Interviewer: The site on this alphaproteobacterial methylmalonyl-CoA epimerase mixes greasy side chains with lysines, histidines and polar loops. How does a binder cover the greasy parts without leaving polar groups unpartnered? We start from a nanobody, numbered sequentially rather than by an antibody scheme.

Target: MDNKKVNHIAIAVPNIEKAALSWEKALGMEKSEIMILKDHGVKVVFLEFANLKIELLEPLNNESPITKFLKKNPKGGIHHICFEIKNIRDTIKVLKEKKINILGDGNPKNGAHEKPVIFLHPNDLSGTLVELEET

Starting nanobody: EVQLQESGGGLVQAGGSLRLSCAASGRTDDIDAVGWFRQAPGKEREFVAEINELYDRTYYADSVKGRFTISRDNAKNTVYLQMNSLKPEDTAVYYCAAIGDDTSDYSYWGQGTQVTVSS

Predicted starting complex, target first:
Amino acid sequence: MDNKKVNHIAIAVPNIEKAALSWEKALGMEKSEIMILKDHGVKVVFLEFANLKIELLEPLNNESPITKFLKKNPKGGIHHICFEIKNIRDTIKVLKEKKINILGDGNPKNGAHEKPVIFLHPNDLSGTLVELEET
Amino acid sequence: EVQLQESGGGLVQAGGSLRLSCAASGRTDDIDAVGWFRQAPGKEREFVAEINELYDRTYYADSVKGRFTISRDNAKNTVYLQMNSLKPEDTAVYYCAAIGDDTSDYSYWGQGTQVTVSS
Repeated sequence: MDNKKVNHIAIAVPNIEKAALSWEKALGMEKSEIMILKDHGVKVVFLEFANLKIELLEPLNNESPITKFLKKNPKGGIHHICFEIKNIRDTIKVLKEKKINILGDGNPKNGAHEKPVIFLHPNDLSGTLVELEET
Repeated sequence: EVQLQESGGGLVQAGGSLRLSCAASGRTDDIDAVGWFRQAPGKEREFVAEINELYDRTYYADSVKGRFTISRDNAKNTVYLQMNSLKPEDTAVYYCAAIGDDTSDYSYWGQGTQVTVSS
């Protein structure tokens, strides 16, 4: 088994420009430009660390998949953690053997980075939403 | 203080489709997840599908993956279960249920709606 690497920690925020400035001020980081991901219903800014990215997410509209999260967490908060994997089909096979629940229809979808991803049910991981992204 | 009302059950031929509705009322902002369960005569109630309101994500029992779809209309506070390619084994009373923000388990239940799939 390879050493799994964290790709990013996603943080939902009510205002991405304000959040990006606060993170830059606190930690002295270089932020990316704002990206609009219409298919995912969010604006995104990346903050690059040496060993992972922080991904700030703002909803594009009231239909965004993160809108309800922010309603319950109006100042923002950690939304999910993404780990990198080498082979998503092999990983799905192992997860099913271990009875770990995969969200959606159980099949990979293209993530924000145009890579195959799956999400794991938070009940299996201490209430934490986990994304697995093929690299 | 969440009330759930199912509708859309009925009799359908094998291979057919039905859409169940679960209308929520009361303190709907306190709902963390909505799910569908079913119980056939002489069997225990089993999980069918869930929509997690917090993460806007879905989850399905293996027996229904690819045939059933759970969805939500936020404007109507209604969760739907679209059931396609129905089999006689899908015959059951279907219950809508919800997890409130004050519990970690399904604590709010509807009264159930009968689905009968004839061969």

Designer: Every structure and binding effect here is predicted, and none is measured. Each mutant is built on the incumbent, the best design so far, and compared with it. Mutations always refer to the nanobody, which at the start has no reliable placement on the target.

Interviewer: What does E50D do, in CDR2?

Designer: Without a settled pose, E50 has no known partner. The mutant ranks lower. It keeps the charge on a shorter side chain and is still unplaced, so no contact explains the drop.

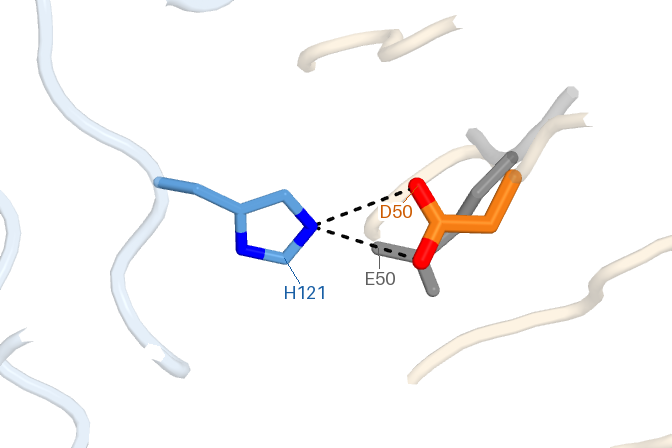
E50D near target H121, with the old side chain gray, the new one orange and target residues blue. Only one of the repeated predictions is pictured each time, with dashes for its possible hydrogen bonds; some don't hold up in repeat predictions, and the text doesn't count them.

Interviewer: What about D32P in CDR1 with Y55R in CDR2?

Designer: Neither original residue has contacts we can trust. The pair comes out behind in the prediction, again with no dependable pose. Proline restricts the backbone and arginine replaces a ring with a flexible cation, but their effects can't be separated.

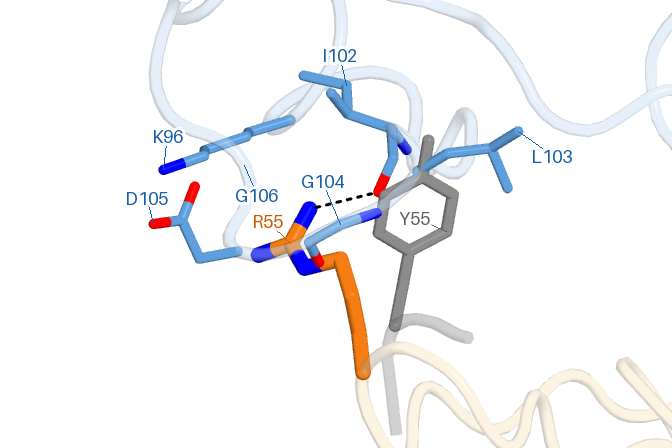
Y55R near target L103, G104 and D105, with the old binder laid onto the new pose.

Interviewer: And Y59N, in CDR2?

Designer: Y59 has no assignable partner in the starting design. Trading its ring for a small amide ranks lower. The placement stays uncertain, which leaves the cause open.

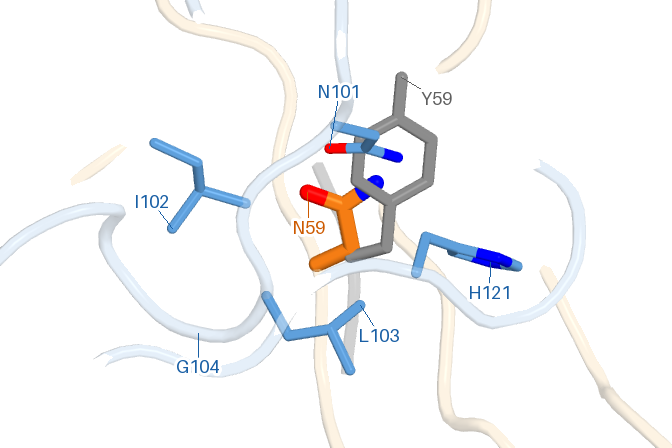
Y59N near target N101, L103 and H121.

Interviewer: How does D32N fare together with L54I?

Designer: D32 in CDR1 and L54 in CDR2 likewise lack defined contacts. This mutant comes out ahead in the prediction and becomes the incumbent. A credible pose appears, in which N32 hydrogen-bonds to target K72 and I54 rests against the target's helical K68, F69 and K72. Isoleucine plausibly suits the phenyl ring and the lysines' hydrocarbon stems, though neither mutation can take the credit alone.

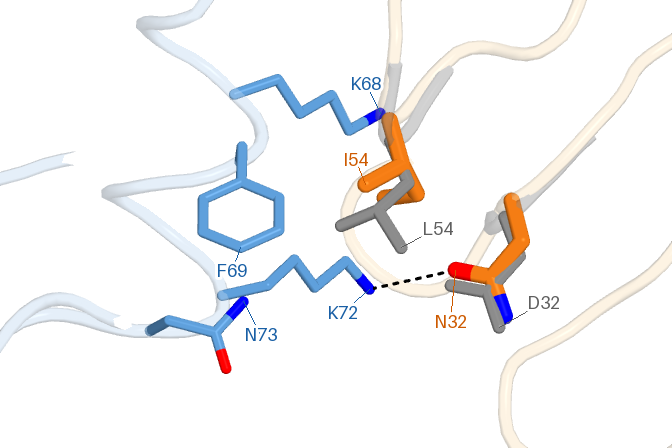
L54I and D32N beside target K68, F69, K72 and N73.

Interviewer: What happens with R57M?

Designer: R57, in CDR2, lies against target L103 and F119. Methionine ranks higher and is carried forward. It keeps those contacts and also reaches target L129. These neighbors are all hydrophobic, so a flexible, uncharged side chain probably fits better than one that brings a charge among them.

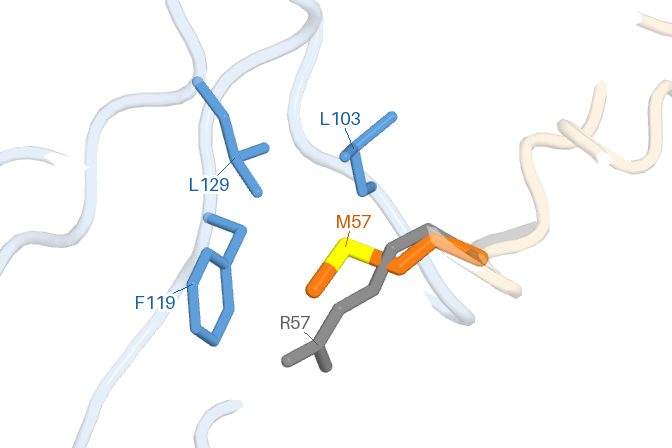
R57M beside target L103, F119 and L129.

Interviewer: Take A33V in CDR1 with T103S in CDR3.

Designer: Neither residue touches the target consistently. The prediction puts the mutant ahead, and both mutations join the incumbent. The new residues make no lasting contact either, so the interface doesn't explain the gain. An effect on loop shape is only a guess.

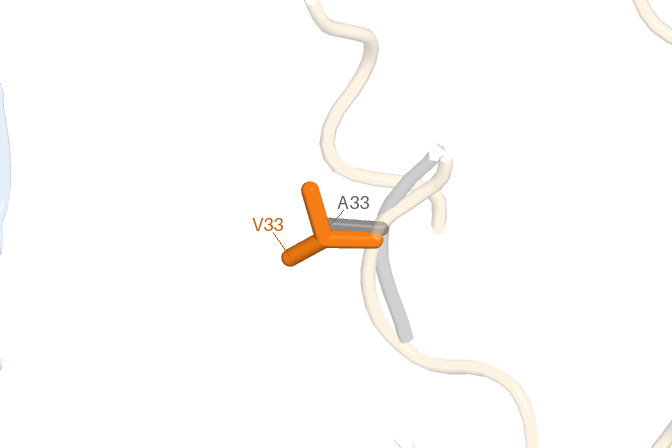
A33V, with no target residue close enough to be drawn.

Interviewer: And N32E with M57N?

Designer: N32 hydrogen-bonds to target K72, while M57 in this incumbent contacts target L103 and F119. The mutant ranks far lower and loses its defined pose. Asparagine is short and polar for that greasy patch, a plausible cost, but the glutamate may contribute too.

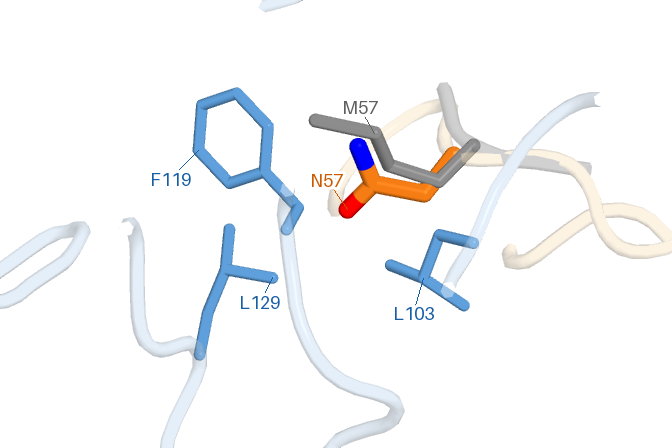
M57N near target L103, F119 and L129.

Interviewer: What does Y55F do?

Designer: Y55 nestles among target F69, H79, P122 and L129. Phenylalanine comes out behind in the prediction. Its ring touches the same residues, and only the hydroxyl is missing. That group therefore seems useful, perhaps because of the polar histidine nearby, although no specific hydrogen bond accounts for it.

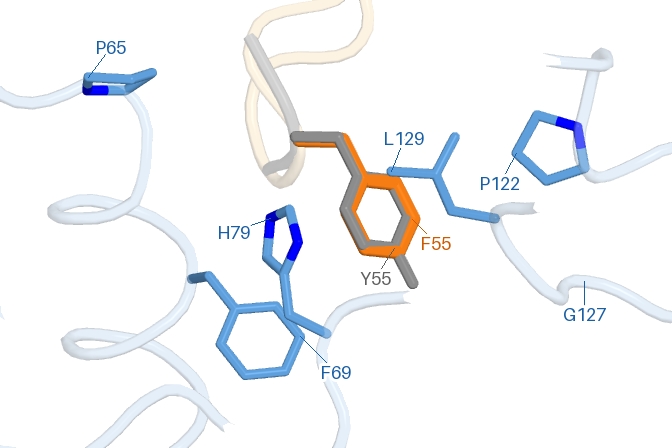
Y55F among target F69, H79, P122 and L129.

Interviewer: What about D56G and T58V, both in CDR2?

Designer: D56 leans on target P65, and the backbone of T58 hydrogen-bonds to the backbone of target G104. This pair falls far behind in the prediction, with no reliable placement left. Valine could in principle make the same backbone bond, but it lacks threonine's hydroxyl, and glycine removes a side chain and may loosen the loop. Either could be responsible.

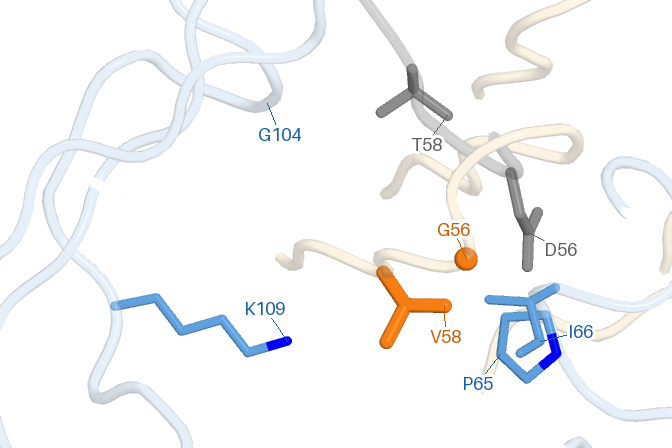
D56G and T58V near target P65 and G104.

Interviewer: How about Y55H with Y59F?

Designer: Y55 sits in its pocket by target F69 and H79. Y59 hydrogen-bonds to target N101 and lies against that residue, L103 and H121. The mutant ranks far lower, and its pose becomes uncertain. Histidine is smaller and more polar than tyrosine, and phenylalanine has no hydroxyl to offer. Keeping rings at both positions is apparently not enough.

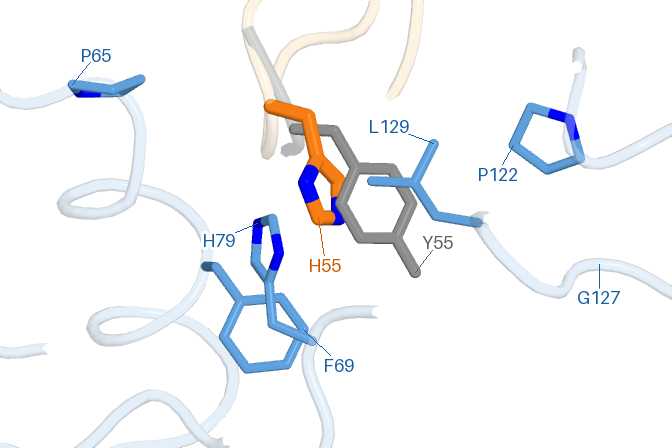
Y55H near target F69, H79, P122 and L129, with the mutant laid onto the incumbent's pose.

Interviewer: And Y55M with Y59D?

Designer: These replace the same tyrosines, one by target F69 and the other across target L103 and H121. The prediction puts this mutant far behind and cannot place it with confidence. Methionine is greasy but has no flat face, while aspartate would bring a charge beside a leucine. Both are plausible costs.

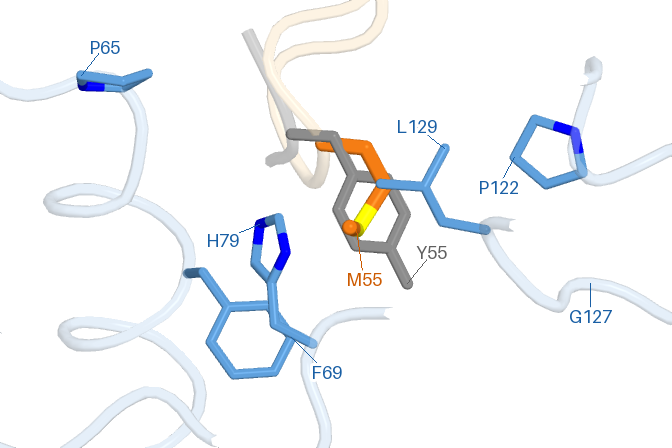
Y55M near target F69, H79, P122 and L129, with the mutant laid onto the incumbent's pose.

Interviewer: What comes of E50H with T58M?

Designer: E50 hydrogen-bonds to target H121, and T58 makes its backbone bond to target G104. The mutant ranks far lower. Yet H50 still bonds to target H121 and M58 retains the backbone link, so the contacts don't explain the loss. Losing the acid or threonine's branching might matter, but the presence of a hydrogen bond says little about its worth.

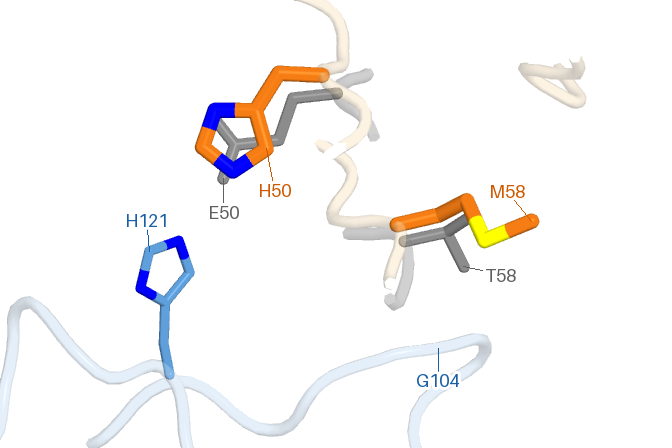
T58M and E50H beside target G104 and H121.

Interviewer: Consider N32E with D101Y, in CDR3.

Designer: Both original residues engage target K72, N32 through a hydrogen bond and D101 through a salt bridge. The pair comes out far behind in the prediction. E32 finds no steady partner, and Y101 merely rests against the lysine. The likely cost is that the lysine's charged tip loses these polar partners, with the new acid failing to take over.

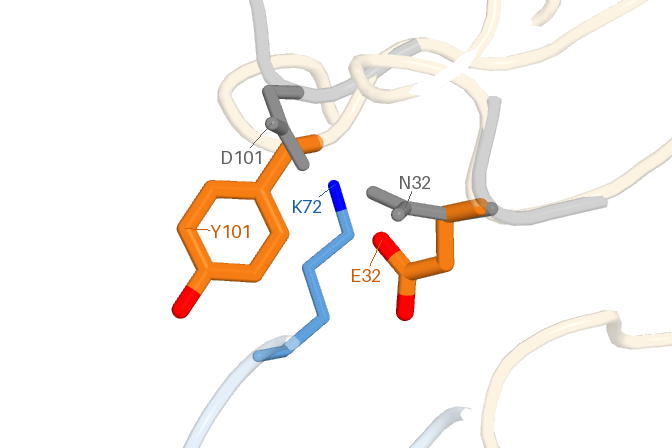
D101Y and N32E near target K72.

Interviewer: What about E53K with D56S, in CDR2?

Designer: E53 only grazes target K68, and D56 sits against target P65. This mutant ranks far lower. K53 now lies along target K68, and S56 adds a hydrogen bond to the backbone of target P65 while still touching it. Elsewhere, though, N32 loses its bond to target K72. Removing acids and adding a cation beside a lysine-bearing helix may outweigh the new contacts.

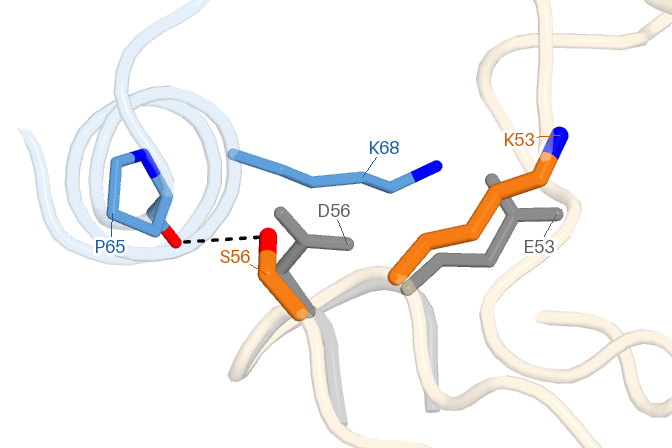
D56S and E53K beside target P65 and K68.

Interviewer: What does Y59N do in the present incumbent?

Designer: Here Y59 has defined contacts, the hydrogen bond to target N101 and packing against N101, L103 and H121. Asparagine ranks lower. It still touches target L103 and H121 but loses target N101 altogether. Since this is a lone mutation, it suggests that tyrosine's reach matters, and that a short polar group can't stand in for it.

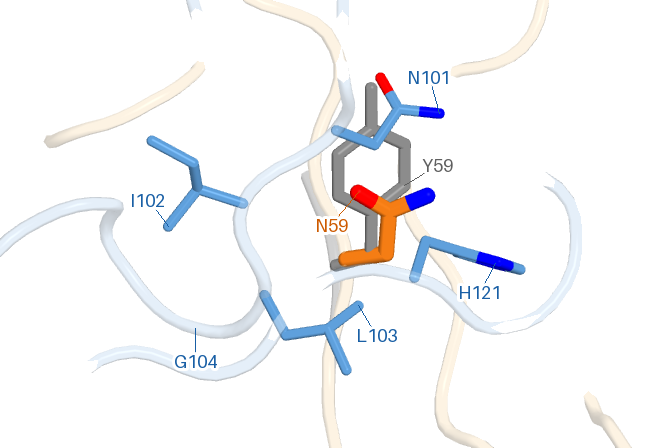
Y59N beside target N101, L103 and H121.

Interviewer: And D30S in CDR1 with Y55D?

Designer: D30 just brushes target K72, while Y55 occupies the pocket lined by target F69, H79, P122 and L129. In the prediction the mutant lands far behind, and no trustworthy pose remains. A small acid in a largely hydrophobic pocket is the natural suspect, though the D30S mutation isn't tested separately.

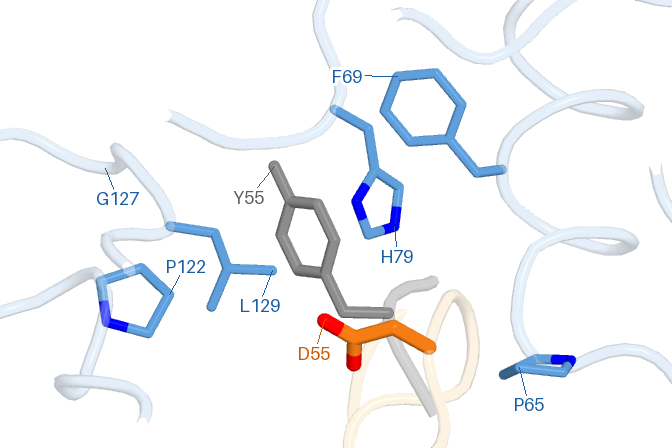
Y55D near target F69, H79, P122 and L129, with the mutant laid onto the incumbent's pose.

Interviewer: How does Y55T fare with Y59L?

Designer: Y55 contacts that same pocket, and Y59 spans target N101, L103 and H121. The mutant ranks far lower, without a settled placement. Threonine offers a hydroxyl with little reach, and leucine offers bulk with no polar tip. Each supplies only part of what tyrosine does, which may be why the combination falls short.

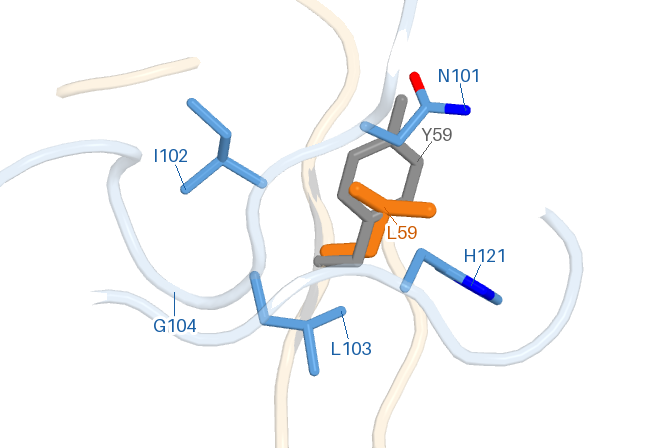
Y59L near target N101, L103 and H121, with the mutant laid onto the incumbent's pose.

Interviewer: What about T28V in CDR1 with Y55W?

Designer: T28 makes only glancing contact with target K68, and Y55 lies among target F69, H79, P122 and L129. The pair comes out behind in the prediction. V28 remains peripheral, and W55 keeps the pocket contacts while adding a hydrogen bond to the backbone of target H79. However, I54 loses touch with target K68. The larger ring may nudge its neighbor aside, although the valine could also play a part.

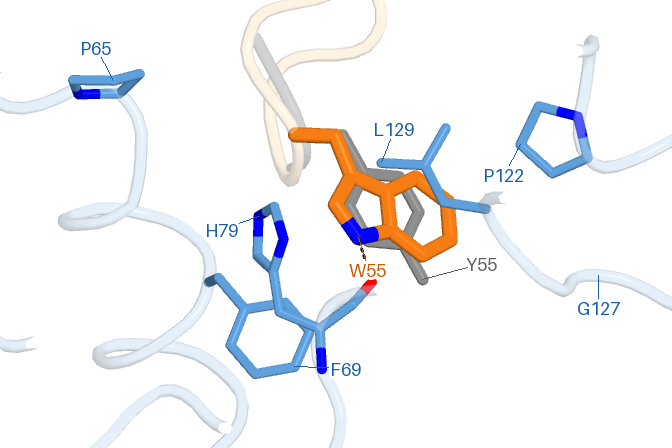
Y55W among target F69, H79, P122 and L129.

Interviewer: Which design stands as the best overall?

Designer: The one carrying D32N, A33V, L54I, R57M and T103S. It ranks far higher than the start, though its predicted interface is only moderately confident and real binding is unknown.

Final nanobody: EVQLQESGGGLVQAGGSLRLSCAASGRTDDINVVGWFRQAPGKEREFVAEINEIYDMTYYADSVKGRFTISRDNAKNTVYLQMNSLKPEDTAVYYCAAIGDDSSDYSYWGQGTQVTVSS

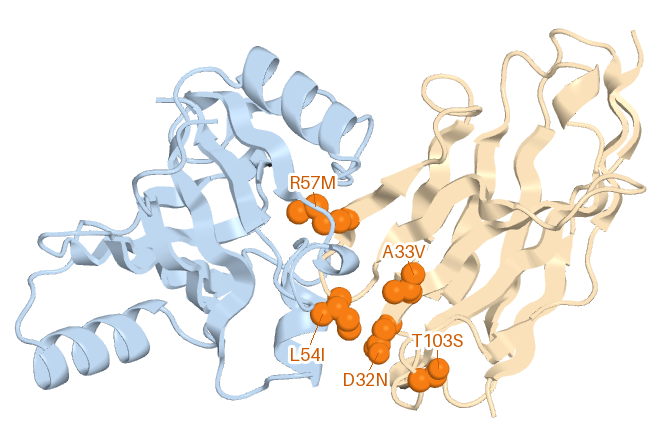
The final complex, with the target pale blue, the binder pale orange and the side chains that differ from the start as orange spheres.

Interviewer: So what does this target want from a binder?

Designer: The predictions favor an interface carried mainly by CDR2. They favor hydrophobic side chains at binder positions 54 and 57, with isoleucine against target K68, F69 and K72, and methionine against target L103 and F119. Tyrosine is preferred at 55, in the pocket of target F69, H79, P122 and L129, and at 59, where it covers target L103 and H121 and bonds to N101. Lone mutations support the choices at 55, 57 and 59, while the others rest on paired mutations and modelled contacts.

Polar contacts surround that core. Target K72 is met by the binder's N32 amide, D101 acid and D29 backbone, and target K68 by the I31 backbone. Binder E50 bonds to target H121, D56 rests on target P65, and the T58 backbone pairs with target G104, which framework Y60 also touches.

The predictions argue against replacing either key tyrosine, even with another ring, and against a charged or small polar residue at 57. They also disfavor combinations that strip acids from around the target's lysines. An added hydrogen bond is not sufficient reason to keep a mutation, since mutants that gain one here while losing a contact elsewhere rank lower.